An aspartate on a strand of a Bacillus HNH endonuclease offers both its backbone and its carboxylate as hydrogen-bonding partners, with histidines and tryptophans nearby. This surface is the target for a 65-residue minibinder of two helices. All structures and binding effects described here are predicted by computation, and none has been measured.

Target sequence: MDQETEDAFLNLQLKKKEQWYCDFCGEIIESDKEGMFQWDSDLDLKAINFRIVHHKTVKQCHPKNNERHLSDGHLHWYTGSEGLSDLLTFKHKYKLDLLEFDEIIRRLHVDYYEEARKYFAISRNNGDEHDVYEIGDYSQAALKSIIRKYGKKVW

Starting binder: NDLQRRIVRLFLVQFDHYSNQFRRSVAAYLEAGGTDPALEDEALEDLESLVDLVRDFVRRYRAAA

In silico complex, binder last:
Amino acid sequence: MDQETEDAFLNLQLKKKEQWYCDFCGEIIESDKEGMFQWDSDLDLKAINFRIVHHKTVKQCHPKNNERHLSDGHLHWYTGSEGLSDLLTFKHKYKLDLLEFDEIIRRLHVDYYEEARKYFAISRNNGDEHDVYEIGDYSQAALKSIIRKYGKKVW
Amino acid sequence: NDLQRRIVRLFLVQFDHYSNQFRRSVAAYLEAGGTDPALEDEALEDLESLVDLVRDFVRRYRAAA
């Protein structure tokens, strides 16, 4: 079965690697030109609290400037082949939490990840034994299996 | 003081990032012929981000005295 036919059966809510959920409002970011990649830097120069949110020209999806040291970049810089290269370089430039940062890489660059991650909590609570939860195996088969089981039907 | 020194170090890291962002957006605008309004708006937005960063640095530095 080709990829296009399988994707139709999966009833995806997102265009793969073209749309994401906003970490602030929960609504869909319709393209990488409508998003921002954000993080905070602490006074020890550690990058933390990585997030994907709507671009300020689209929606006000950012916390008010408090005592956080906000940094951001246009989301379209971090998508595609150039964006993956920039993210890998980012890991060498900053002190950071690798688990949190790799989540951003998976959301931007692993097909089905952004869709599937919505169901991780429900799948775990139901006792599913996917390698996703035990050893972090984000294989295409595992992600599609989660989407297939928990995805909403639009019929 | 120690807090001021840490604020300066953070500022230099952030300034490098936003300067680089501005340079990339301007380069994209010029490479497209210098007439694309969306690329122009992105470059101006990046310049405004630099201005905001500098203003915030001065405020934080003075408050930490």

From helix 1 of the binder, His17 and Tyr18 hydrogen-bond to that aspartate, target Asp72, while Arg24 pairs with target Asp86. From helix 2, Glu42 and Asp46 meet target His74. Mutations always refer to the binder, and each mutant is compared with its parent, the best design so far.

Ile7Leu, in helix 1, is predicted to be neutral. Either isomer only grazes target Leu43. Elsewhere, binder Leu10 and Arg60 leave target His69, and the arginine moves to target Glu67 and Arg68. The parent stays.

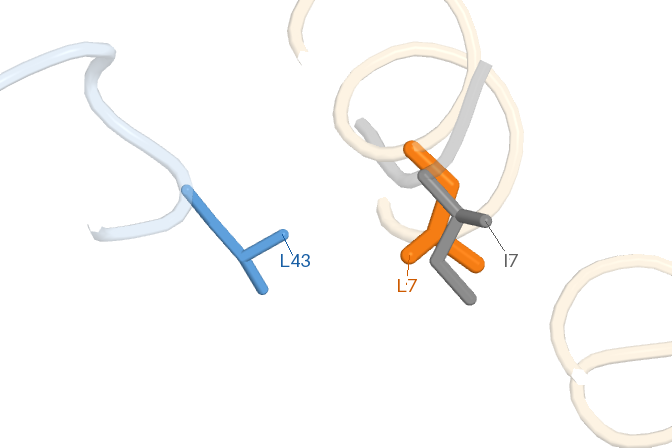
Ile7Leu beside target Leu43, with the old side chain gray, the new one orange and the target blue. Here and below, any dashes link polar atoms that lie close in one sampled model; the text follows the consensus of the predictions, so the two can differ.

Gln14Glu is also predicted to make little difference, and is not kept. The glutamate preserves the glutamine's hydrogen bond to target Ser71 and adds one to target Tyr94, while binder Glu42 loses its bond to target His74. Gain and loss may cancel.

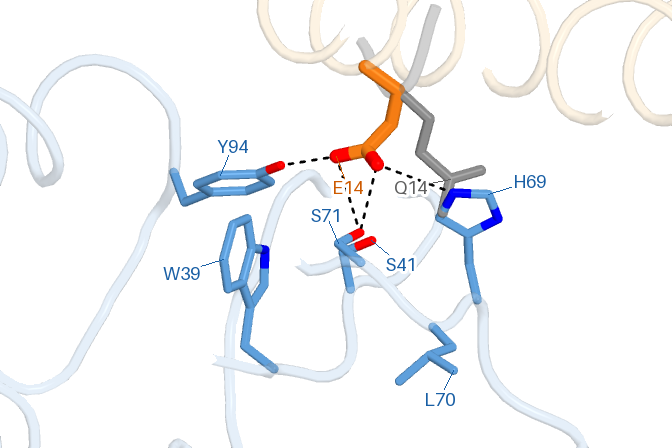
Gln14Glu among target Trp39, Ser41, His69, Leu70, Ser71 and Tyr94.

The double mutant Ile7Leu/Glu45Tyr is predicted to be helpful and becomes the parent. In helix 2, Glu45 makes a hydrogen bond to target His55 and a salt bridge with target Lys56. Tyrosine trades these for packing against target Met36, Lys56, Asp72 and His74, and a hydrogen bond to that aspartate. Since Ile7Leu alone is neutral and still only brushes target Leu43, the gain probably comes from the broad aromatic ring covering more of the surface.

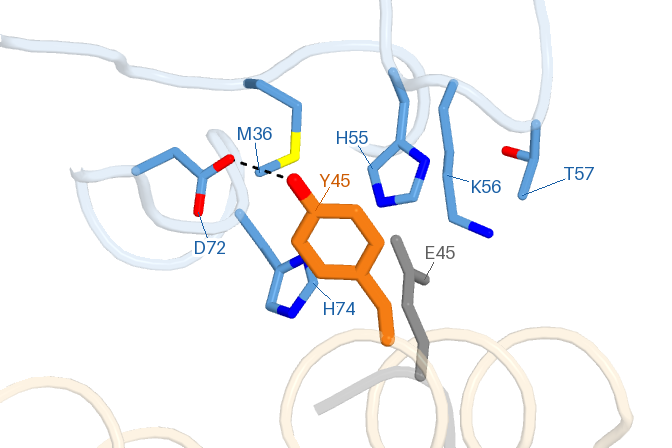
Glu45Tyr with target Met36, His55, Lys56, Thr57, Asp72 and His74.

Near the end of helix 2, Arg60Leu is predicted to be harmless, but brings no gain and is set aside. Arginine rests against target Arg68 and hydrogen-bonds to target His69, whereas leucine scarcely reaches the histidine. These contacts appear dispensable.

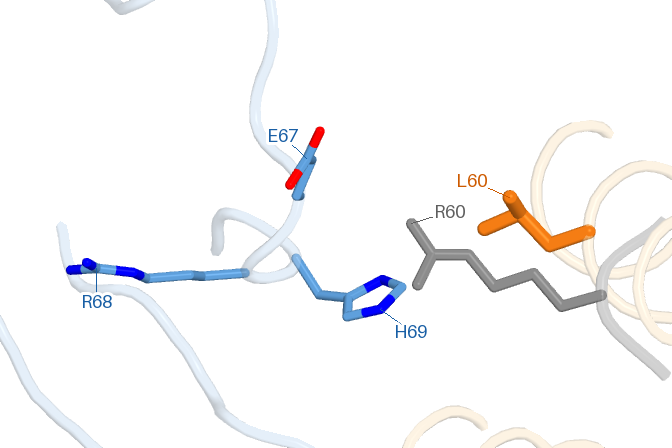
Arg60Leu near target Glu67, Arg68 and His69.

Val13Gln, in helix 1, is predicted to be helpful and is carried forward. Valine lies against target Leu45 and Tyr94, and glutamine here retains only the tyrosine. Meanwhile binder Tyr45 gains contact with target His55 and gives up its hydrogen bond to target Asp72. A longer, polar side chain may suit this spot, but the contacts do not explain the improvement.

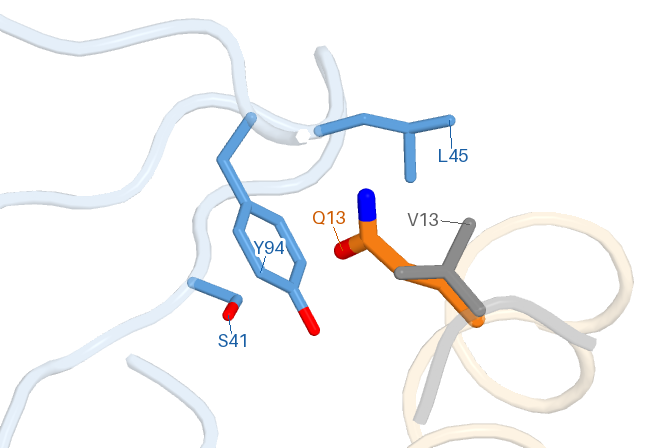
Val13Gln with target Ser41, Leu45 and Tyr94.

The prediction for Asp41Ala is neutral, so the parent is unchanged. Neither side chain at this helix 2 position makes lasting contact with the target, which fits the indifference to losing a charge.

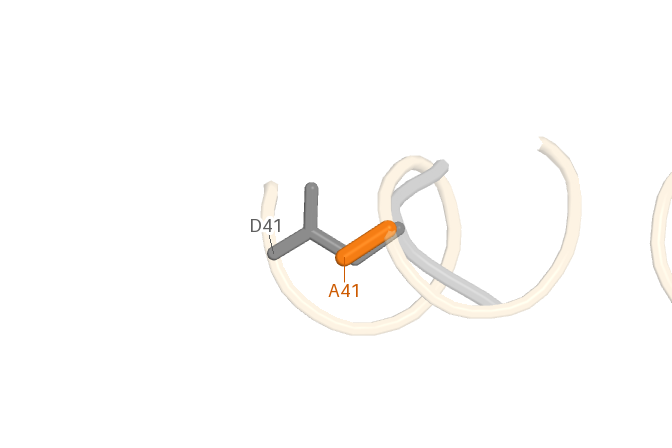
Asp41Ala, with no target residue close enough to be drawn.

Arg9Met/Tyr18Phe/Arg24Lys/Glu42Gly is predicted to be harmful and is discarded. Lacking a hydroxyl, Phe18 leans on target Ser71 and cannot make the tyrosine's hydrogen bonds to target Asp72. Gly42 forfeits the glutamate's packing against target His74 and His76, and its hydrogen bond to the latter. By contrast, Lys24 preserves the arginine's contacts, and position 9 remains marginal. The losses at 18 and 42 are the likeliest causes, though they cannot be separated.

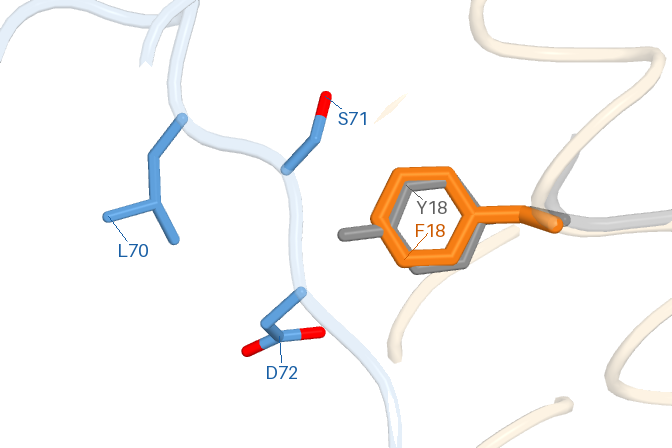
Tyr18Phe beside target Leu70, Ser71 and Asp72.

Gln13Phe/Asn20Leu is likewise predicted to be harmful, and the parent stands. Phenylalanine keeps contact with target Tyr94 and adds target Leu45, while Leu20 loses the asparagine's faint touch on target Lys93. Binder Arg9 and Tyr45 even gain hydrogen bonds. The contacts thus offer no clear explanation, and neither mutation can be blamed alone. A model with more contacts need not be a better design.

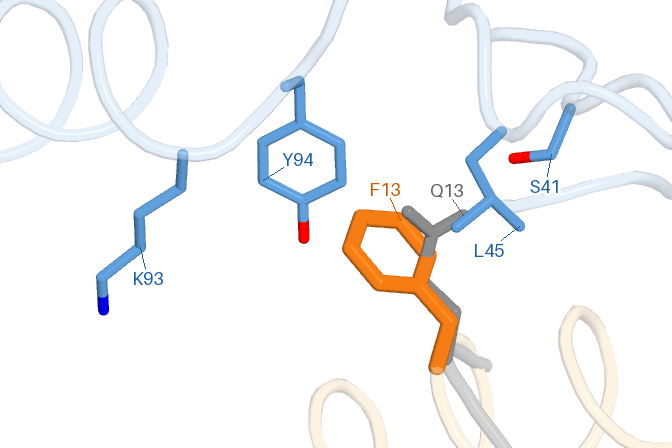
Gln13Phe among target Ser41, Leu45, Lys93 and Tyr94.

Arg6Gly/Arg9Asp/Arg24Glu/Arg60Asp is predicted to be harmless, though no better than the parent, which stays. Binder positions 6 and 24 lose their salt bridges to target Asp44 and Asp86, respectively, and position 60 lets go of target Asn66 and His69. Glu24 still lies against target Trp77, and Asp9 settles against target Leu45. The salt bridges may be worth little, as is common where water competes for the charges, or other changes may offset their loss.

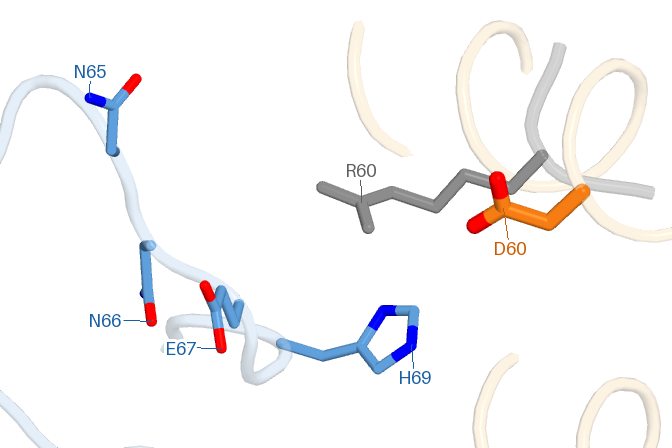
Arg60Asp near target Asn65, Asn66, Glu67 and His69.

Arg60Leu, now made in the parent carrying Gln13, is again predicted to be neutral and is not adopted. This time it removes a hydrogen bond to the backbone of target Asn66, along with close contact with target His69. The arginine's partners vary between models, which suggests a loosely held side chain.

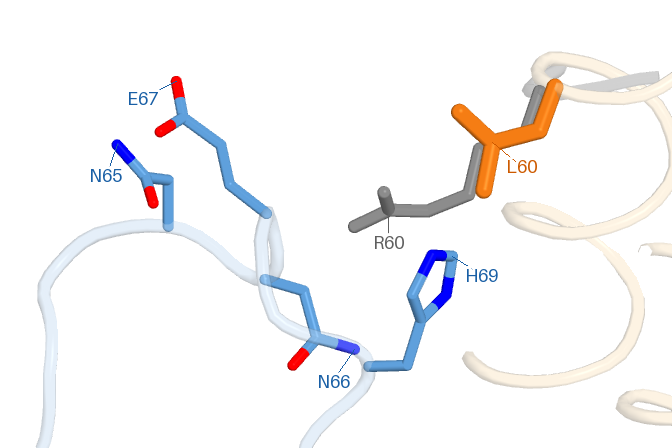
Arg60Leu with target Asn65, Asn66, Glu67 and His69.

Gln21Tyr/Asp46Glu is predicted to be very harmful and is rejected. Tyr21 keeps the glutamine's contact with target Trp77, adds target Gly73 and hydrogen-bonds to target Tyr78. Glu46 retains the hydrogen bond to target His74, but its packing shifts from that histidine to the same tryptophan. These contacts do not account for so large a decline. Both side chains grow, so crowding is one possibility, but their individual effects are unknown.

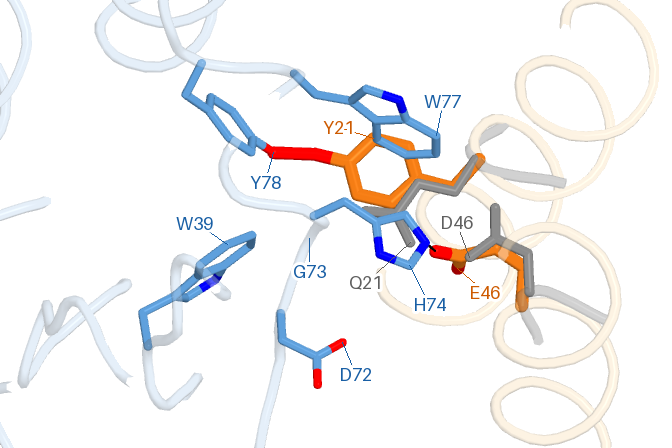
Gln21Tyr/Asp46Glu with target Trp39, Asp72, Gly73, His74, Trp77 and Tyr78.

No appreciable effect is predicted for Arg23Gln, and it is left behind. Although it adjoins binder Arg24 in helix 1, position 23 has no stable target partner as either residue. Consecutive side chains in a helix point in quite different directions.

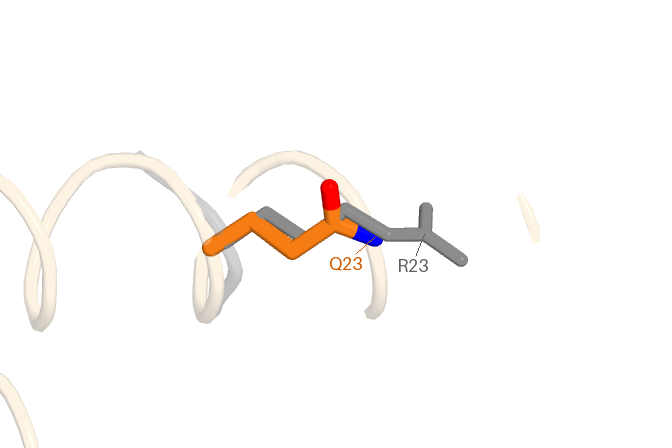
Arg23Gln, with no target residue near enough to show.

Together, Arg6Gly/Leu7Met/Tyr18Phe/Gln21Ile are predicted to be harmful, and none is kept. Positions 6 and 7 loosen their hold on target Leu43, and the salt bridge to target Asp44 disappears. Ile21 only skims target Trp77, where glutamine sits snugly, and Phe18 again gives up the hydrogen bonds to target Asp72. Both mutants containing Tyr18Phe fare worse than their parent, which implicates the hydroxyl without isolating it.

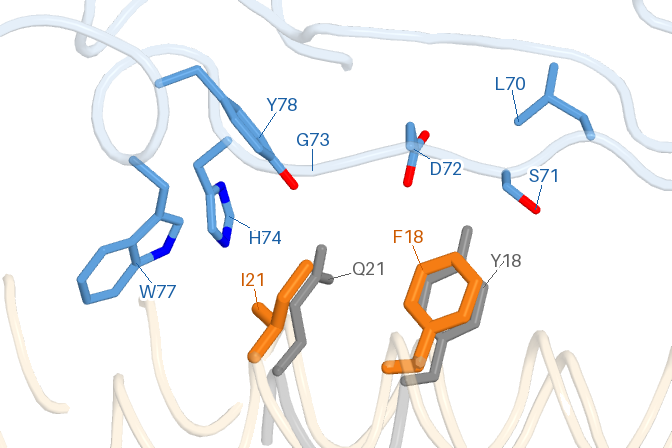
Gln21Ile and Tyr18Phe along target Leu70 to His74, with Trp77 and Tyr78.

Asp16Glu, in helix 1, is predicted to be neutral, leaving the parent in place. Aspartate has no persistent partner, and the extra methylene of glutamate brings it only to the fringe of target Lys93, with no salt bridge.

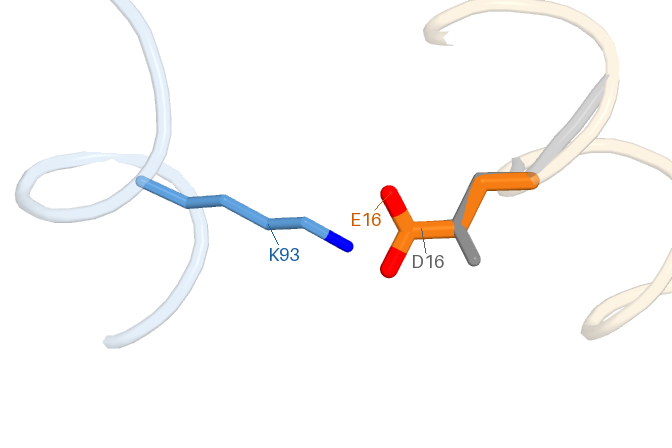
Asp16Glu near target Lys93.

Asn20Gly/Val26Ala/Asp41Ala/Val51Ile is predicted to be helpful, and all four mutations are retained. Gly20 drops a glancing contact with target Lys93, while position 26 in helix 1 and positions 41 and 51 in helix 2 make no lasting target contact before or after. The interface therefore does not explain the gain. A change in how the helices sit together is conceivable, but no single mutation earns the credit, and Asp41Ala alone is neutral.

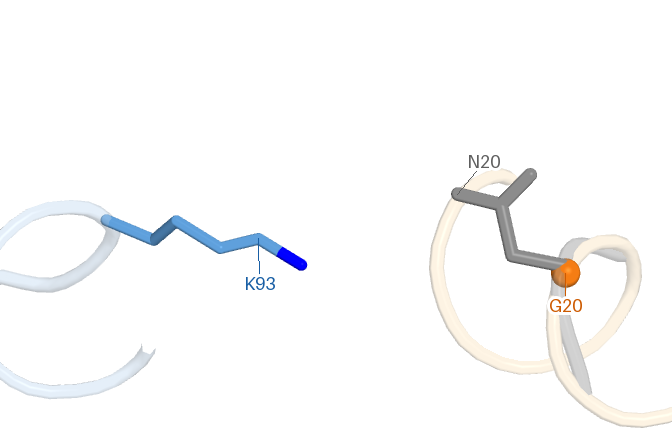
Asn20Gly near target Lys93.

Leu10Arg is predicted to be harmless but no improvement, and is not taken up. Leucine nestles against target Ser41, Leu45 and His69. Arginine exchanges target Leu45 for Asp42 and Leu43 and hydrogen-bonds to the serine's backbone, while binder Gln14 loses its bond to the backbone of target Leu70. The exchange appears roughly even.

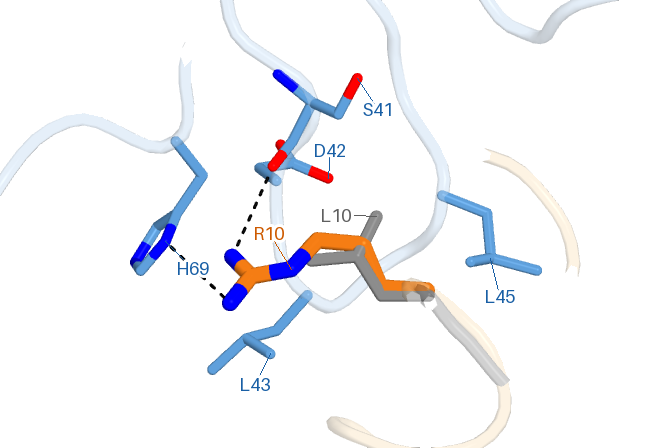
Leu10Arg among target Ser41, Asp42, Leu43, Leu45 and His69.

The best design overall is Ile7Leu/Val13Gln/Asn20Gly/Val26Ala/Asp41Ala/Glu45Tyr/Val51Ile. It is predicted to be far better than the starting binder, and its interface is modelled with confidence.

Final binder: NDLQRRLVRLFLQQFDHYSGQFRRSAAAYLEAGGTDPALEAEALYDLESLIDLVRDFVRRYRAAA

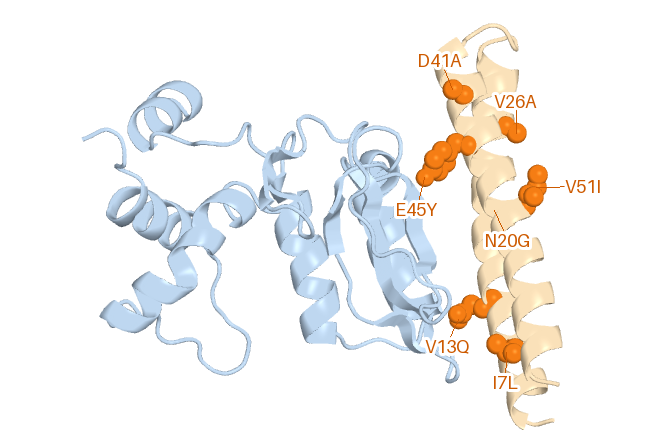
The final complex, with the target pale blue, the binder pale orange and side chains that differ from the start as orange spheres.

Against this target, the predictions favor a binder that hydrogen-bonds along the strand from target Leu70 to His74 and packs against the surfaces around it. Binder Gln14, His17, Tyr18 and Gln21 supply the polar groups from helix 1, and the carboxylates of Glu42 and Asp46 engage target His76 and His74 from helix 2. The best-supported individual choices are tyrosine over glutamate at binder position 45, spreading across target Met36, Lys56 and His74, and glutamine over valine at position 13, beside target Tyr94. Position 10 packs acceptably as leucine or arginine, and the arginines at 6, 24 and 60 appear replaceable. Positions away from the interface can also contribute. The changes to avoid, each seen only in combination, are removing the hydroxyl of Tyr18, stripping the side chain from Glu42, putting isoleucine at 21, pairing Phe13 with Leu20 and, above all, enlarging positions 21 and 46 together.